A phenylalanine on a helix, lying beside the edge of a β-sheet, marks the binding site on this target, a GCN5 family acetyltransferase from Gammaproteobacteria. The binder is an 87-residue miniprotein. Every structure and binding outcome described here is computed, not measured.

Target sequence: MSSADLPALYDIYTDKEVVNNNRYLPDIKREEFDSMFNDSQLNFVAVESDGELLGHLAINSTPKPRLKHSASFGIAVAKTSRGKGVGRFLMEYLLSYCDEQLNLTRLELEVHANNVAALALYKSFGFEVEGTKRKAVLVEDDLIDIVIMSRVQT

Starting binder sequence: MMYLINLFPNGEINIISKDGRVSGRLPPGQDPENAKLEISNNAEKAGLKGPIVRVVTVKLSPSMNPSEILRKLIQAIKEELEKVLSQ

The two are predicted to dock like this:
Amino acid sequence: MSSADLPALYDIYTDKEVVNNNRYLPDIKREEFDSMFNDSQLNFVAVESDGELLGHLAINSTPKPRLKHSASFGIAVAKTSRGKGVGRFLMEYLLSYCDEQLNLTRLELEVHANNVAALALYKSFGFEVEGTKRKAVLVEDDLIDIVIMSRVQT
Amino acid sequence: MMYLINLFPNGEINIISKDGRVSGRLPPGQDPENAKLEISNNAEKAGLKGPIVRVVTVKLSPSMNPSEILRKLIQAIKEELEKVLSQ
Repeated sequence: MSSADLPALYDIYTDKEVVNNNRYLPDIKREEFDSMFNDSQLNFVAVESDGELLGHLAINSTPKPRLKHSASFGIAVAKTSRGKGVGRFLMEYLLSYCDEQLNLTRLELEVHANNVAALALYKSFGFEVEGTKRKAVLVEDDLIDIVIMSRVQT
Repeated sequence: MMYLINLFPNGEINIISKDGRVSGRLPPGQDPENAKLEISNNAEKAGLKGPIVRVVTVKLSPSMNPSEILRKLIQAIKEELEKVLSQ
């Protein structure tokens, strides 16, 4: 699989509005980008009907048999589309897809501790804090904590 | 209206309307001058893919940016949906 097979996808992911609201680093190399799309990852991009990029949802499944009941995910919302319900829309789709298509028992995520809006969103969908990675990431000049959350169904 | 777009490494693109009632699929390996967009009616299976009701040809230009490509595909889906509802 070469980058010639993914021209539209690469351009979407290198869009500054999408990258800046995603925890993935900017300036991703084409080879690294291509390796992100495999059988273990599903990628969804939310788009307005005029073509505006609103957000991104990635679902990362675990290929190991003992971990097949769980997946991790990431949601990024473009700065210009915040407050328009895009995060809630992506969460609703994620949970419906995981419950109906993937039959997952456990969903987990990592979120920056200072992302109050994302924390509130995840808690509203039944996610609970499992732990904190202290000073886990450098953002500009600040070391920030990463919160680990999960939603477990019985 | 928002659309969800599933982007595959092999070049396949799936487009789903926010309510899940219509979707489009662009299979991998398409000739951009003659791309075949498969449109499915999912009204009875919200969130699940229903039968293909139309296959339309869409011309995609190398000069189009990603937003223009997605807009053109979404517009084709909207136009076919309007035809189905008017019947």

The binder's first strand pairs with the sheet edge, with Y3, I5 and L7 making backbone hydrogen bonds to target V47, V45 and N43. Binder M2, L4 and K18 gather around the phenylalanine, target F89, while the binder's first helix reaches the target loop at S49 and D50. This design begins as the current lead, against which each candidate is judged.

What does Y3->V do in the binder's first strand? It is predicted to weaken binding. Valine keeps the backbone bond to target V47, but rests against V47 where tyrosine reached S49. The binder shifts and its R71 loses target D50, suggesting that tyrosine helps position it against this loop.

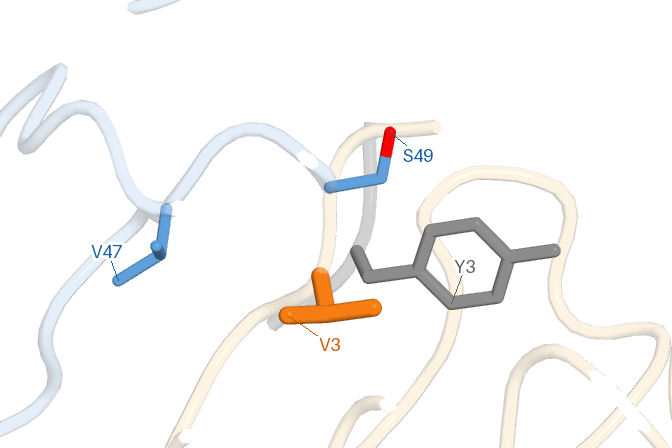
Y3->V beside target V47 and S49, with the old side chain gray, the new one orange and target residues blue. Dashes in these pictures mark polar contacts in a single prediction; the description keeps to bonds found in a majority of the models.

How does M2->I + N10->K fare? The pair is predicted to be tolerated, with no clear gain, and is not kept. On the strand, isoleucine covers target L54 and F89 as methionine does, one hydrophobic side chain standing in for another. Binder loop position 10 has no lasting target contact in either form.

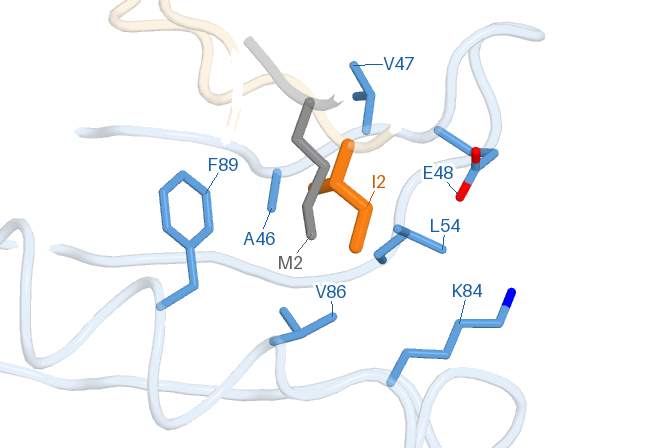
M2->I near target L54, V86 and F89.

What follows from Y3->Q + I5->M, both on the pairing strand? This candidate is predicted to bind worse. The original side chains lie against target S49 and V47, respectively, but the variant cannot be placed reliably. Two flexible replacements may support the strand less well, though their effects cannot be separated.

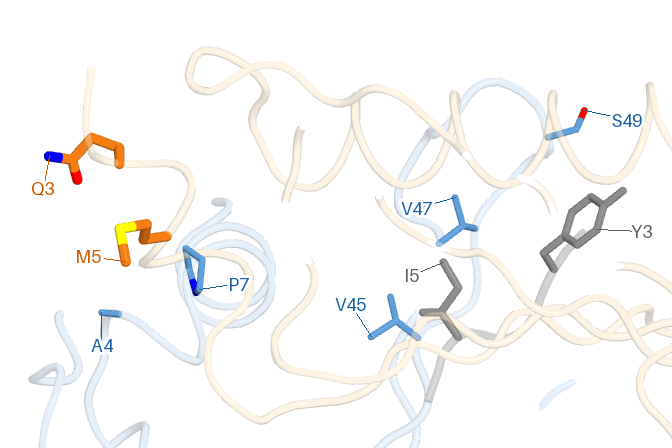
Y3->Q + I5->M, overlaid on the current lead's pose, near target V45, V47 and S49.

And N10->F + P66->R? Together they are predicted to be severely damaging. Binder P66, in the first helix, touches target I12, while N10 has no steady partner, and no dependable arrangement emerges for their replacements. A long, charged arginine may suit that nonpolar contact poorly, but the phenylalanine could also contribute.

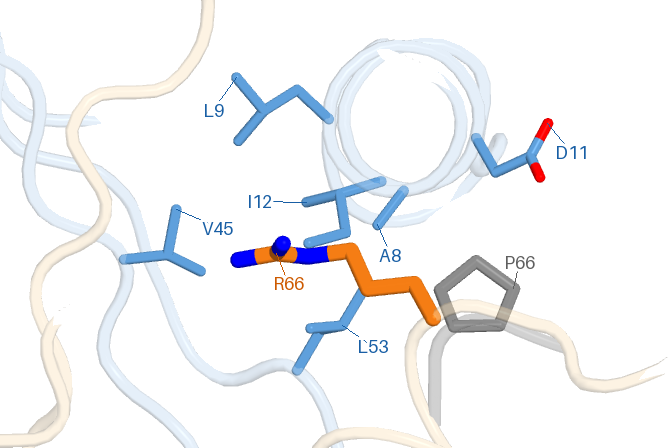
P66->R, overlaid on the current lead's pose, near target L9, D11 and I12.

What happens with Y3->R alone? It is predicted to weaken binding greatly. Tyrosine's ring lies against target S49, whereas the arginine variant has no trustworthy docking position. A flexible, charged chain seems a poor substitute for the ring at this sheet edge.

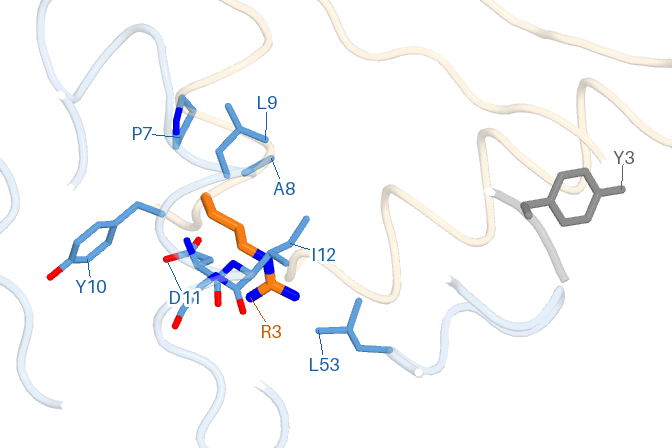
Y3->R, overlaid on the current lead's pose, with target Y10, D11, I12 and L53.

Where does M2->V + N10->Y stand? It is predicted to bind far more weakly, and its contacts are too uncertain to read. Valine may be too short to span target L54 and F89 as methionine and isoleucine do. Alternatively, an aromatic residue may disturb the binder loop at position 10.

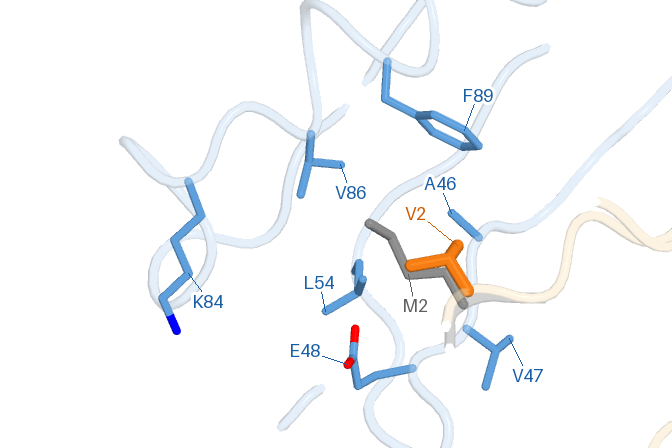
M2->V near target L54, V86 and F89.

What is the effect of L4->K + F8->Q in the first strand? The combination is predicted to be highly damaging. Binder L4 nestles among target A46, F89 and Y93, while F8 has no persistent contact. The variant gives no reliable complex, plausibly because lysine brings a charge into a hydrophobic patch, although that substitution is not tested alone.

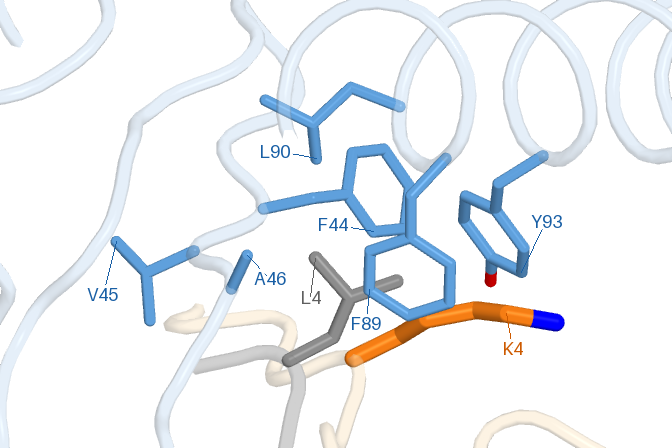
L4->K among target F44, A46, F89 and Y93.

How does the binder's helix take R71->K? Predicted binding is essentially unchanged, so arginine stays. Arginine lies against target D50 and hydrogen-bonds to its backbone; lysine touches D50 and G51 in a shifted pose, without that bond. The hydrogen bond therefore appears dispensable.

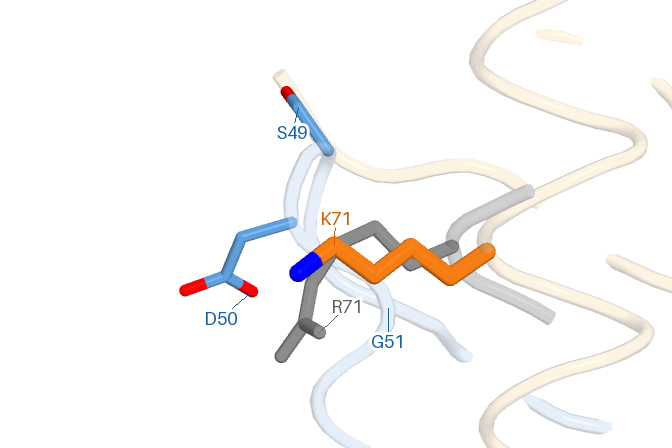
R71->K beside target S49, D50 and G51.

What comes of I5->V, in the middle of the pairing strand? It is predicted to strengthen binding and joins the current lead. The backbone bond to target V45 persists, and as the pose adjusts, valine touches both V45 and V47, where isoleucine touched only V47. Both residues are β-branched and suit a strand, but the smaller may let the two surfaces settle together.

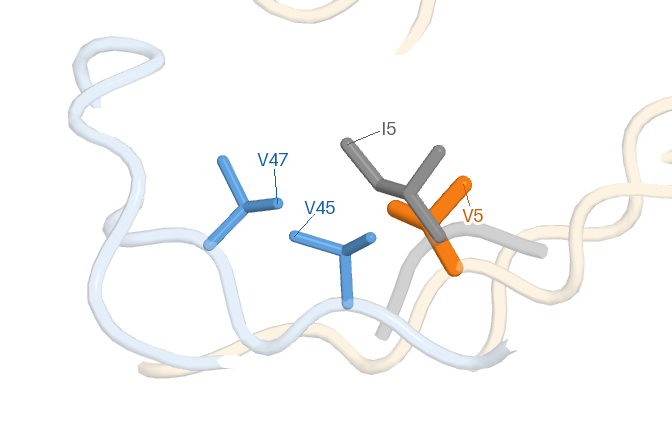
I5->V beside target V45 and V47.

With V5 in place, what does Y3->V do? It is again predicted to bind worse than the current lead. Backbone pairing survives, but side-chain contact moves from target S49 to V47 and the binder shifts. Valine's suitability for strands is apparently not enough at this position.

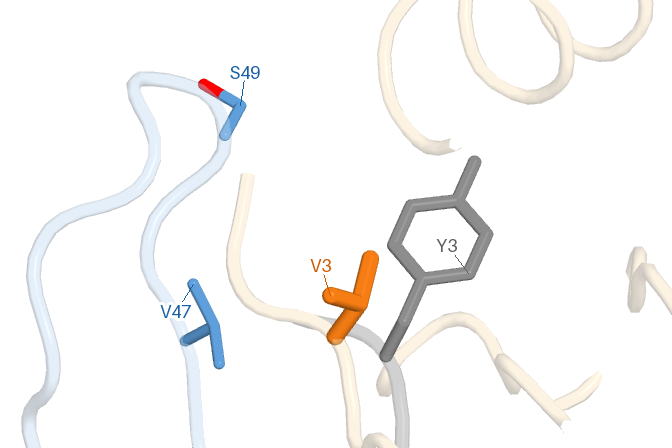
Y3->V with target V47 and S49.

How does M2->Q + N10->L compare? It is predicted to bind much worse, with no credible pose. Binder M2 contacts target L54, V86 and F89 in the current lead, an oily surface that probably suits a polar amide poorly. However, every candidate with a large hydrophobic residue in place of the noncontacting N10 has also fared badly, so the cause remains open.

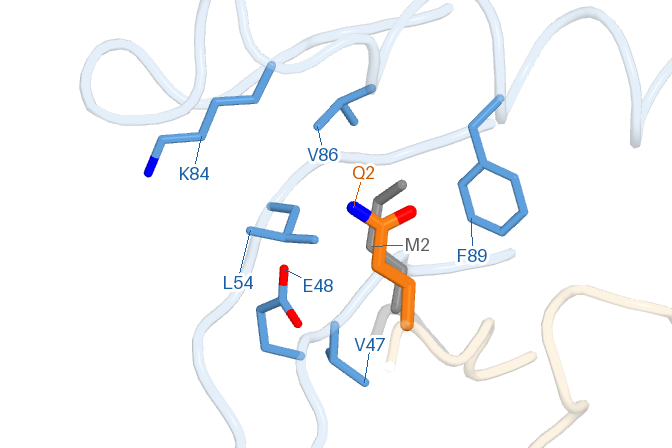
M2->Q near target L54, V86 and F89.

What about L4->I, an exchange of isomers on the strand? It is predicted to be advantageous and is carried forward. Both side chains touch target F44, F89 and Y93, so the contacts do not explain the gain. Isoleucine's β-branch may steady the strand or fit the rings more closely.

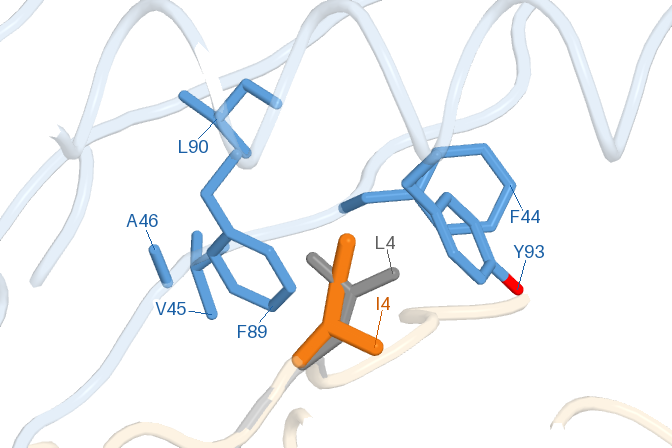
L4->I among target F44, F89 and Y93.

What results from Y3->F + L60->K? This candidate is predicted to bind more weakly. Phenylalanine retains the backbone bond to target V47 and the contact with S49, and binder loop position 60 has no steady contact before or after. Yet the pose moves: binder P9 gains target D39, while binder S67 and R71 lose target G51 and D50. Either the missing hydroxyl or the altered loop could be responsible.

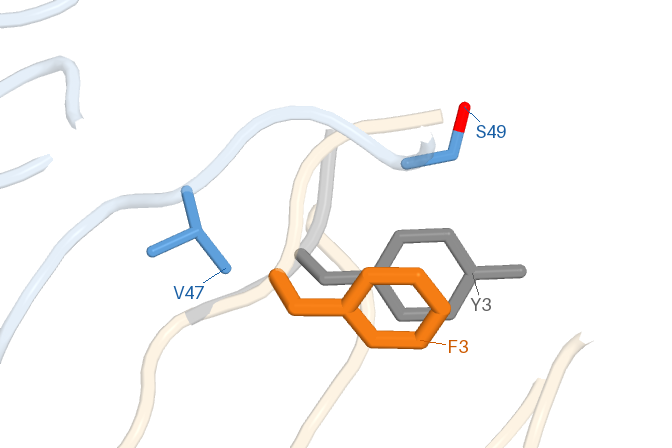
Y3->F beside target V47 and S49.

How does I74->D in the binder's helix play out? It is predicted to weaken binding sharply. Isoleucine rests on target V47 and S49, and the aspartate variant cannot be docked with confidence. The likely costs are lost hydrophobic packing and a charge pressed against valine.

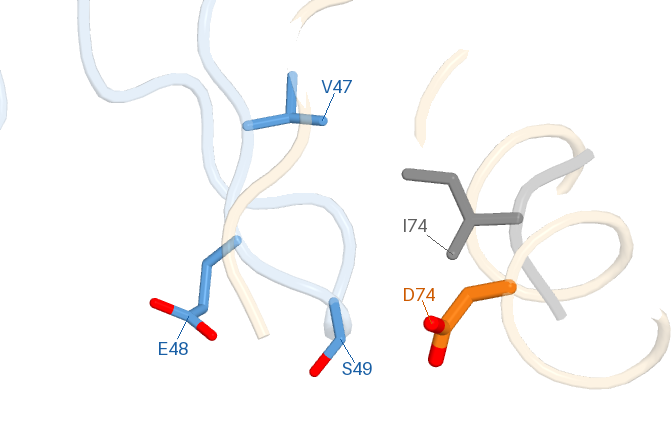
I74->D near target V47, E48 and S49.

What does P9->Y + S67->I bring? The pair is predicted to be damaging. In the binder loop, tyrosine keeps proline's contact with target F37 and adds N38. In the helix, isoleucine meets target L53 but gives up serine's hydrogen bond to the G51 backbone. The added packing may not repay the loss of that bond or of proline's rigidity.

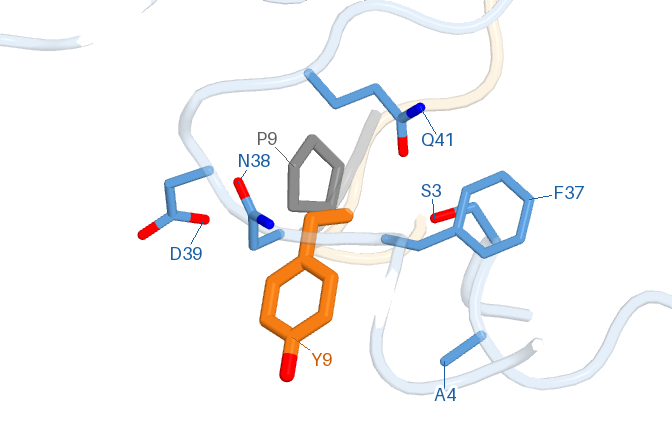
P9->Y near target F37, N38 and D39.

And N6->Q + R71->N, on strand and helix respectively? This candidate is predicted to bind better and becomes the current lead. Position 6 still lies against target F44, and position 71 against target D50. Elsewhere, binder Q75 gains a hydrogen bond to the backbone of target S49. A shorter residue at 71 might make room for this, but neither substitution can be credited alone.

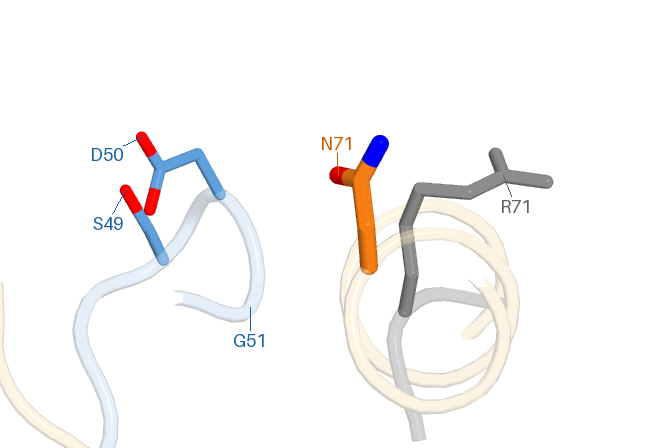
R71->N beside target S49, D50 and G51.

What happens when the helix carries P66->L + K78->E? The binder is predicted to bind more tightly, and both substitutions are kept. P66 has no steady contact in the preceding lead, whereas leucine reaches target D5 and L53. Glutamate hydrogen-bonds to target S49, which lysine only grazed. Binder L7 and F8 also gain backbone bonds to target M1, so the benefit may have several sources.

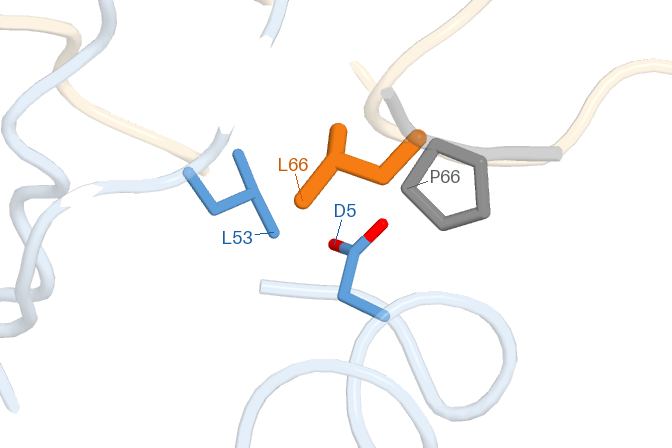
P66->L near target D5 and L53, with the earlier binder overlaid on the new pose.

How does P9->N + E78->Q fare? It is predicted to leave binding about the same and is not adopted. Where the loop proline touched target D39, asparagine hydrogen-bonds to D39 and to the backbone of target M1. Glutamine, however, merely brushes target S49, and backbone bonds from binder M1 to target S49 and from binder L7 to target M1 are lost. Gains and losses may cancel.

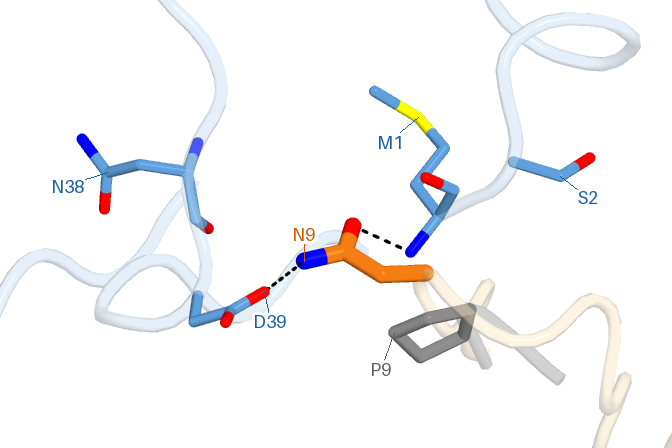
P9->N near target M1, S2, N38 and D39.

The best design overall carries L4->I + I5->V + N6->Q + P66->L + R71->N + K78->E and is predicted to bind far better than the starting binder.

Final binder sequence: MMYIVQLFPNGEINIISKDGRVSGRLPPGQDPENAKLEISNNAEKAGLKGPIVRVVTVKLSPSMNLSEILNKLIQAIEEELEKVLSQ

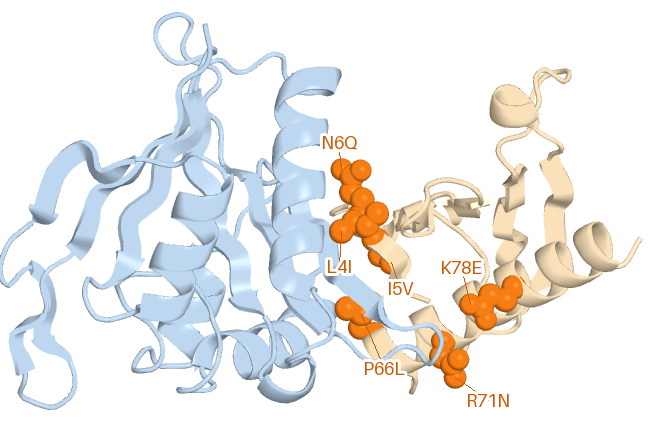
The final complex, with the target pale blue, the binder pale orange and side chains that differ from the start as orange spheres.

For this target, the predictions favor a binder strand that pairs with the backbone of target N43, V45 and V47 and presents well-fitted hydrophobic side chains. That means methionine or isoleucine at binder position 2 against target L54 and F89, isoleucine at 4 among target F44, F89 and Y93, and valine at 5 against target V45 and V47. At binder position 3, tyrosine is preferred to valine or arginine, although its contact with target S49 does not persist in the final complex.

On the binder's helix, they favor hydrophobic I74 over target V47, with polar S67, Q75 and E78 hydrogen-bonding to the target loop from S49 to G51. Binder L66 with E78, and Q6 with N71, are supported only as pairs. The predictions argue against arginine at binder position 3 and aspartate at 74 and, less certainly, against charge at 4 or 66, short or polar residues at 2, and bulky hydrophobic residues at 10.